The starting design is a nanobody that lies against the strands and neighbouring loops of ribosome-binding factor A from an Actinomycetota bacterium. Every structure and every effect on binding described here comes from computation, not from measurement.

Target sequence: MADVARARRLAERIKVLIAESLDRVIKNPDLGMVTITDVRVTPDLAHATVFYTVYGSTDEVNTTIEIMARNTGRIRGEVGRHLQIRVTPTLEFVIDEVPATAASLAALLAEAKARDAEVARLAAEAKYAGEENPYREPKTDDEE

Starting nanobody: EVQLVESGGGLVQAGGSLRLSCVASGITVRNRVLAWYRQPPGNERDWVATIGVTMTYYADSVKGRFTVSRDNAKNTLYLQMNSLEPEDTATYYCWDYRLEIWGQGTLVTVSS

Modelled complex:
């Protein structure tokens, strides 16, 4: 059984490293305002999920999601340089859609109101068919 | 109100198969990072599998035998368990990584 405390310490290290390096590693002016909110590492220490938020319009958020996904390998390389461990965990960047605390409730309500206003505006303009659904099923784990 | 409800557990002989379900309400399973854990009798909860947005991850003890998947239309996470062994006997729990919420669990008993 992998050590839960070790996974938590590794997650905190990864969180700091990513937060400090994003702007340096990703040189794309279309990258939005990214905040790393949490990192979780699987108990076998092999895989990390990086939760983040993006401040901006729907288009800016979607562009940033694509940029983060395209640059995941580059960010993993930077993290690996600083961790001093034998195998760097794989990274997956995931939008953090729900704040974790009651202190974030005001932010969640503001986001919900902004989304409602955007939906209402789009509905008033014409027949809007809803959101696009481009993704496929997830892949199985890769060994590194 | 967010809830995760597991089902599909039961008694099965070694070598058999079961499929567990975790139905979500209050959230969509689409684009969420979800996991299966299990708690053997008298022991701590052990990680089994994680389904991310594009990737799935498995504990070494279940790799090759278990498969995690999701059905967005039914808002359900699945765990397909094949080649079951007595050591797989446990209460199986669904877990949301971000909200840190658990379901109530479903019991799987694998007899020799």

Residues are numbered sequentially along each chain, not by an antibody scheme. All three binding loops of the nanobody take part. In CDR1, Val33 rests on target Phe51 and Val94. In CDR2, Val53 and Thr54 make backbone hydrogen bonds to target Glu92. CDR3 meets a charged patch, where Arg98 pairs with target Asp38 and Asp96, and Glu100 with target Arg40. Framework Trp47 covers the target loop from Thr42 to Asp44. Each variant is built on and compared with the incumbent, the best design up to that point.

The first variant, Y57F, removes the hydroxyl from a CDR2 tyrosine that lies against target His47. Predicted binding is weaker, and the starting design stays. The variant cannot be placed reliably on the target, so its contacts are unknown. Because phenylalanine keeps the ring, the hydroxyl presumably contributes something, though the starting contacts do not show what.

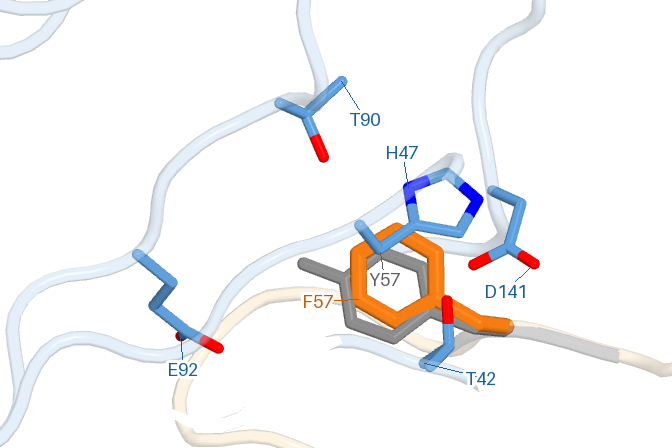
Y57F is overlaid on the earlier pose, with the old side chain gray, the new one orange, and target residues including Thr42, His47 and Glu92 blue. Each close-up shows one of several predicted models, with close polar atoms joined by dashes; the text goes by what most predictions agree on, which may be fewer bonds.

N31Y+T50S+I51F alters residues at the margin of the interface. Asn31 in CDR1 grazes target Val94, Thr50 in CDR2 grazes target Thr42, and Ile51 has no lasting contact. Predicted affinity falls sharply, and the mutations are dropped. No dependable pose emerges. The added aromatic bulk might distort the loops, but the slight original contacts do not explain the loss.

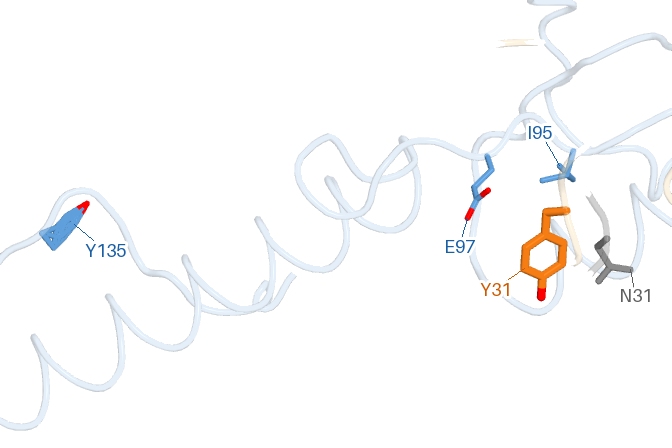
N31Y is shown with target Ile95, Glu97 and Tyr135.

R32D+G52R+R98G reaches into every CDR. Arg32 only brushes target Val98, as Gly52 does target Glu92, whereas Arg98 forms salt bridges to target Asp38 and Asp96 and leans on Phe51. The variant has much weaker predicted binding and is set aside. Its position on the target is uncertain. Losing the arginine between the aspartates is a plausible cause, although the mutations cannot be judged separately.

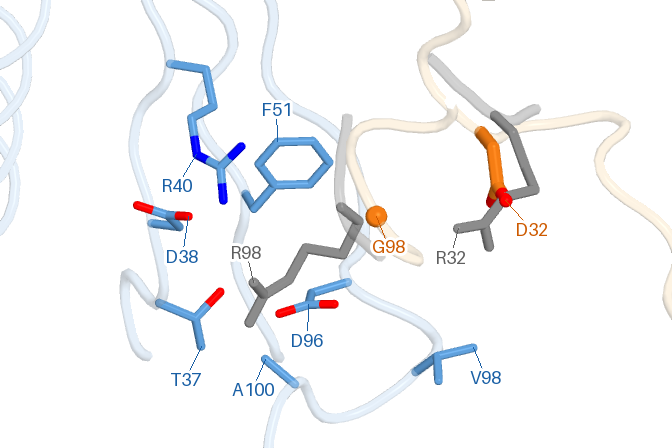
R98G and R32D are overlaid on the earlier pose, with target Asp38, Phe51, Asp96 and Val98.

Y97F takes the hydroxyl from a CDR3 tyrosine that lies against target Arg40 and makes a backbone hydrogen bond to it. Predicted affinity falls, so Tyr97 stays. There is no trustworthy model of the new complex. A backbone bond does not need the hydroxyl, so the known contacts leave this result unexplained.

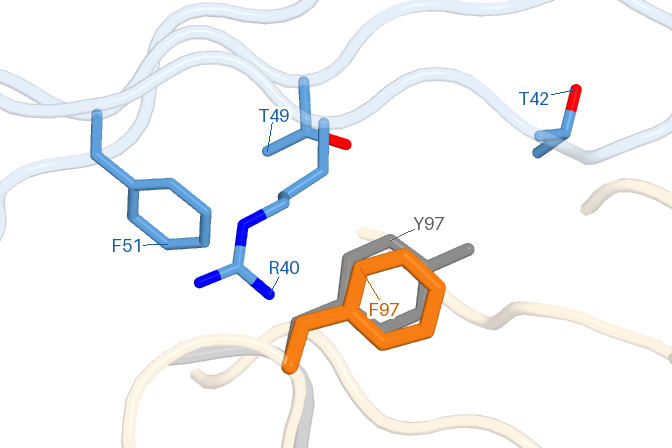
Y97F is overlaid on the earlier pose beside target Arg40, Thr42, Thr49 and Phe51.

In T54I+Y58S+E100Y, the outgoing Thr54 hydrogen-bonds to target Glu92 through both backbone and side chain. Tyr58 just reaches target Asp44, and Glu100 forms a salt bridge with target Arg40. Predicted binding is far weaker, leaving the incumbent in place. No reliable pose is available, but isoleucine lacks threonine's hydroxyl and tyrosine lacks glutamate's charge, so lost polar pairings may be responsible.

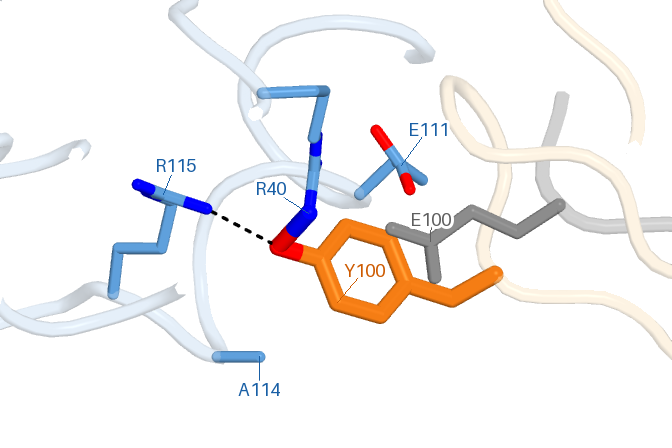
E100Y appears with target Arg40, Glu111, Ala114 and Arg115.

W95E puts an acid at the base of CDR3, replacing a tryptophan that makes no consistent contact with the target. Predicted affinity rises greatly, and this variant becomes the incumbent. Glu95 forms a salt bridge with target Arg40, and the nanobody shifts. Binder Arg98 is no longer close to the like charge of Arg40 and now presses on target Asp38. Binder Arg32 gains a hydrogen bond to the backbone of target Glu97, and Val33 reaches target Thr49, while Glu100 stops packing against Arg40. The likely lesson is that Arg40 benefits from a well-placed counter-charge, and that a position with no contact can still be within reach of one.

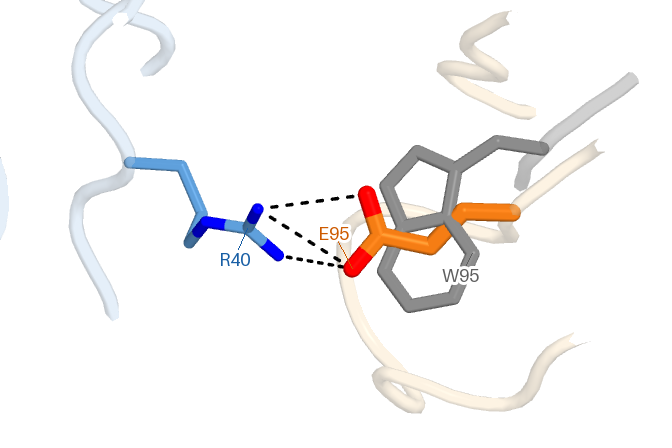
W95E is shown with target Arg40.

N31T+T50L+Y57D is made with Glu95 in place. In the starting pose, Asn31 and Thr50 only skim target Val94 and Thr42, while Tyr57 rests on His47. Predicted binding is stronger, and all three mutations are carried forward. Leu50 now sits against target Thr42, Thr31 grazes target Glu97, and binder Met55 takes up packing on His47, though Val33 and Arg98 lose some packing. Asp57 lands near target Asp44, a pairing that would normally repel. The new nonpolar contacts may outweigh that cost, but no single mutation can be credited.

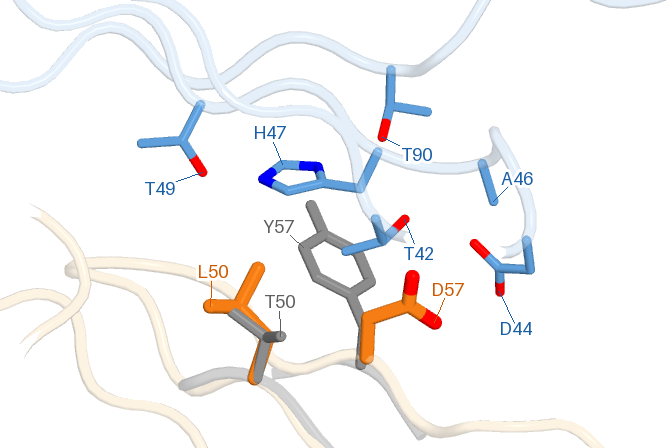
Y57D and T50L are shown among target Thr42, Asp44, His47 and Thr49.

T54S+M55F+E95W changes the threonine bonded to target Glu92, the methionine on target His47 and the glutamate paired with target Arg40. Predicted affinity falls steeply, and the incumbent stands. Ser54 keeps the hydrogen bonds, and Phe55 touches both His47 and Glu92, but Trp95 finds no steady partner. In the shifted pose, binder Tyr37 loses its hydrogen bond to Arg40, and binder Arg98 again sits near that positive charge. Since the CDR2 contacts survive, the missing salt bridge is the likeliest cause.

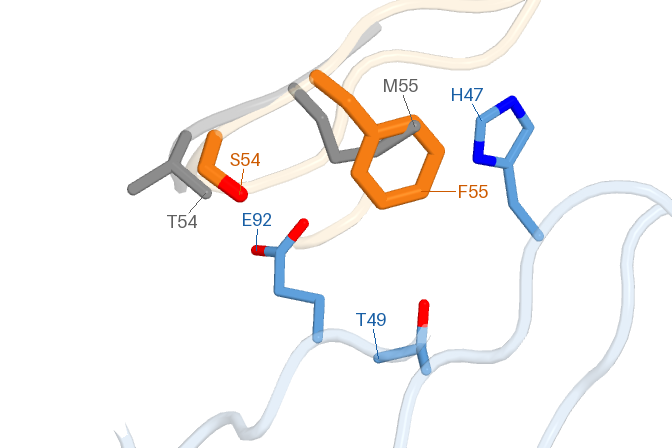
M55F and T54S appear with target His47, Thr49 and Glu92.

L50T+E95W+L99K replaces Leu50, which lies on target Thr42, Glu95, the partner of target Arg40, and Leu99, which lies on target Pro99. The result is much weaker predicted binding, and nothing is kept. The complex cannot be modelled with confidence. The loss fits the earlier evidence for Glu95, though either leucine could also matter.

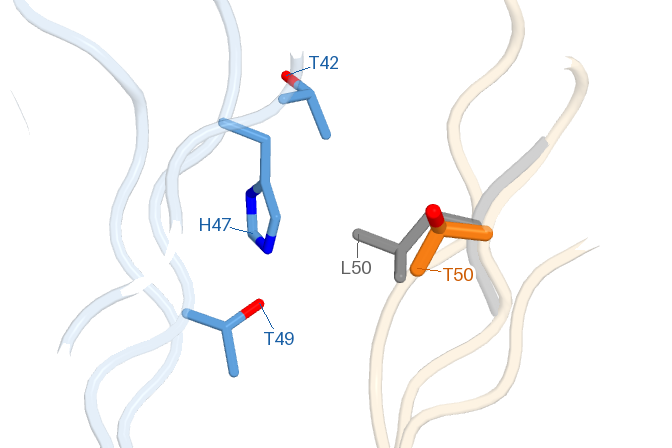
L50T is overlaid on the earlier pose near target Thr42, His47 and Thr49.

G52R+V53I enlarges adjacent CDR2 residues. Gly52 hardly reaches target Glu92, while Val53 makes a backbone hydrogen bond to it and rests on target Val94. Predicted affinity rises, and both mutations join the incumbent. Arg52 hydrogen-bonds to target Thr49, Thr90 and the backbone of Ala48, and lies along Thr49 and Glu92. Ile53 keeps the valine's contacts. The pose shifts, giving up the packing of binder Leu50 on Thr42, Met55 on His47 and Trp47 on Asp44.

Arginine's long reach and hydrogen-bond donors plausibly suit this oxygen-rich patch, although its effect is not isolated from that of Ile53. G52R also appears in the rejected R32D+G52R+R98G, a reminder that a combination's result need not apply to each member.

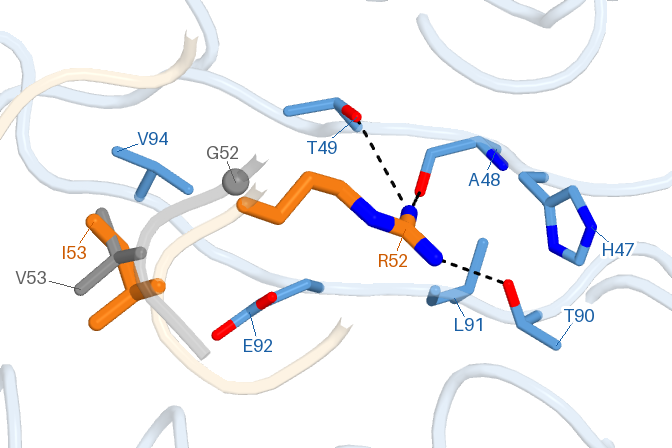
G52R and V53I are shown with target Ala48, Thr49, Thr90, Glu92 and Val94.

I53F+D57S changes the isoleucine that contacts target Glu92 and Val94, along with Asp57, which in the current pose touches and hydrogen-bonds to target His47. Predicted binding is far weaker, so neither mutation stays. Phe53 retains the same partners, and Ser57 still touches His47 but without the hydrogen bond. The nanobody moves, and Arg52 loses its bond to target Thr90. The larger ring may displace the loop, the serine may be too short, or both.

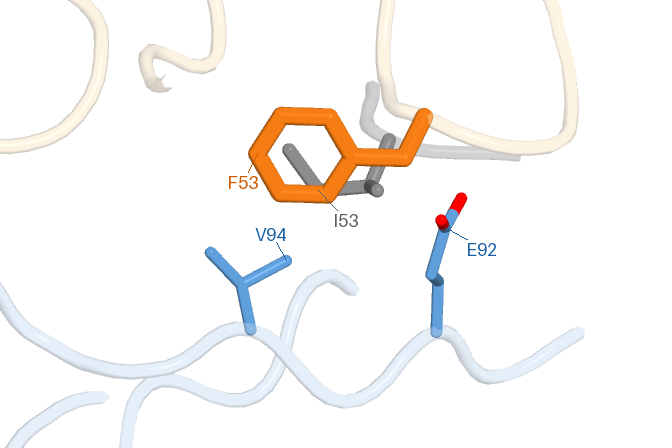
I53F is shown with target Glu92 and Val94, with the old binder laid onto the new pose.

V33M lengthens the CDR1 residue seated on target Phe51 and Val94. This mutation alone brings a large fall in predicted affinity, and valine is retained. Met33 touches target Thr49 and Phe51 but leaves Val94. As the pose shifts, binder Arg52 loses its hold on Ala48 and Thr49. Methionine probably intrudes on space that the arginine needs, showing how one side chain can disturb the work of another loop.

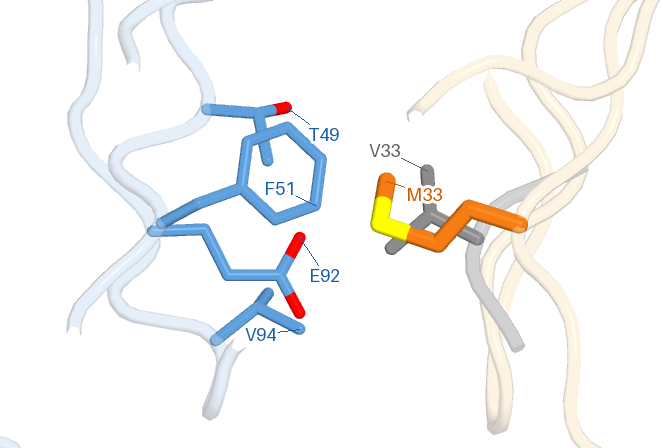
V33M appears among target Thr49, Phe51, Glu92 and Val94.

I53W+R98N replaces the isoleucine on target Val94 and the arginine that bridges target Asp38 and Asp96 beside Phe51. Predicted binding is much weaker than the incumbent's, and the variant is discarded. It yields no credible pose. Asparagine cannot form the salt bridges, and tryptophan may be too large for its site, so either could account for the loss.

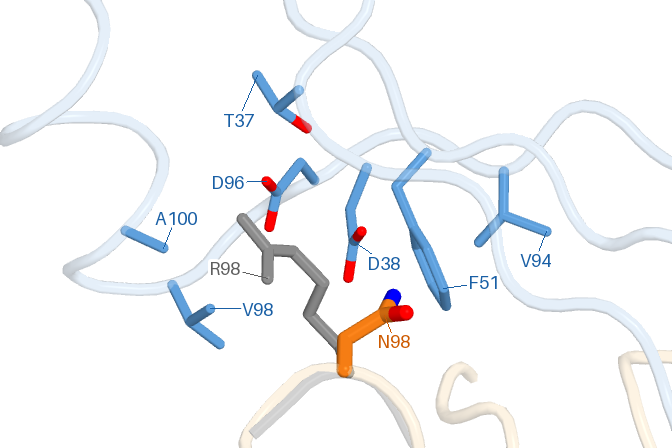
R98N is overlaid on the earlier pose with target Asp38, Phe51, Val94 and Asp96.

I53V+D57Y restores two starting residues, in place of Ile53, which contacts target Glu92 and Val94, and Asp57, which bonds to target His47. Predicted affinity falls, and the incumbent is unchanged. Val53 makes no steady contact, and Tyr57 lies on His47 without a hydrogen bond. Binder Thr54 loses its backbone bond to Glu92, while Trp47 and Leu50 regain packing on target Asp44 and Thr42. That packing apparently does not make up for a looser fit along the strand.

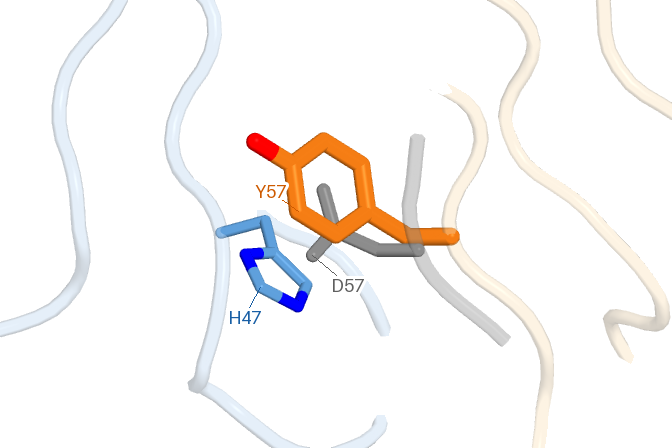
D57Y is shown beside target His47.

R98G+E100R rearranges the charges of CDR3. Arg98 pairs with target Asp38 and Asp96 and touches Phe51, while Glu100 now lies against target Arg40, close to the like charge of Asp38. Predicted binding is weaker, and the mutations are not adopted. Gly98 scarcely reaches Phe51. Arg100 forms its own salt bridge to Asp38 but sits near the positive Arg40, so it seems only a partial substitute for Arg98.

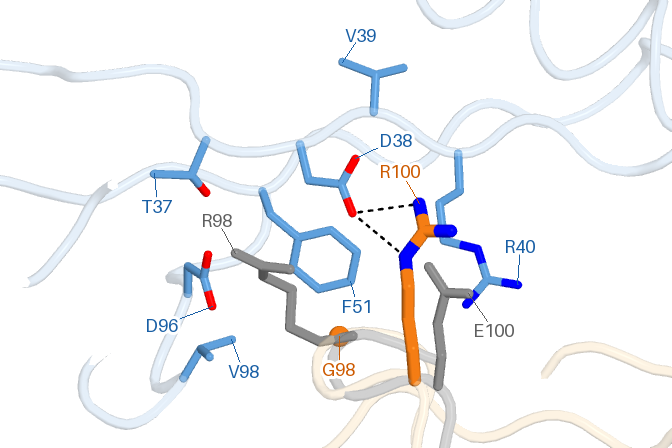
R98G and E100R are shown with target Asp38, Arg40, Phe51 and Asp96.

The best design overall is the incumbent established by G52R+V53I, which differs from the start by N31T+T50L+G52R+V53I+Y57D+W95E. Its predicted binding is far stronger than that of the starting nanobody, and its interface is modelled with confidence.

Final nanobody: EVQLVESGGGLVQAGGSLRLSCVASGITVRTRVLAWYRQPPGNERDWVALIRITMTDYADSVKGRFTVSRDNAKNTLYLQMNSLEPEDTATYYCEDYRLEIWGQGTLVTVSS

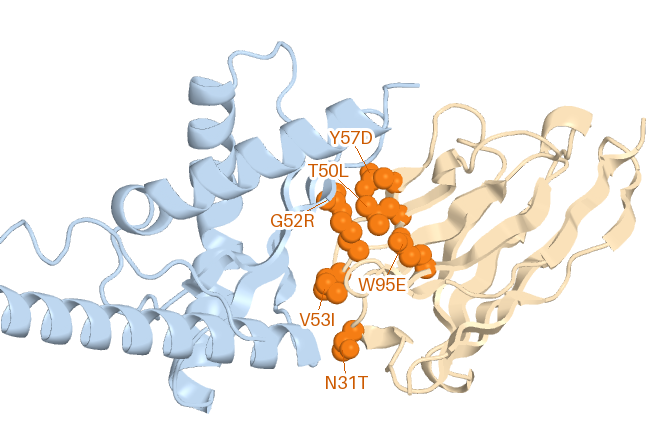
The whole final complex is shown with the target pale blue, the binder pale orange, and the side chains that differ from the start as orange spheres.

The predictions favor a binder that answers both charges of the target's mixed patch. An acid at binder position 95, paired with target Arg40, is the best-supported gain, and binder Tyr37 and Tyr97 engage the same arginine. Position 98 is best served by arginine, which spans target Asp38 and Asp96 while resting on Phe51. Every variant lacking it has weaker predicted binding, though each also carries other mutations.

Across the strands, the favored arrangement has a compact valine at binder position 33 on target Phe51 and Val94, leaving room for Arg52 to bond with target Ala48, Thr49 and Thr90. Evidence from combined mutations also supports a medium-sized aliphatic residue at 53, a hydroxyl at 54 for target Glu92, and aspartate at 57 for target His47. The predictions argue against methionine at 33, removing the hydroxyl of Tyr97, giving up the charge at 95 or 98 and, less certainly, placing an aromatic ring at 53.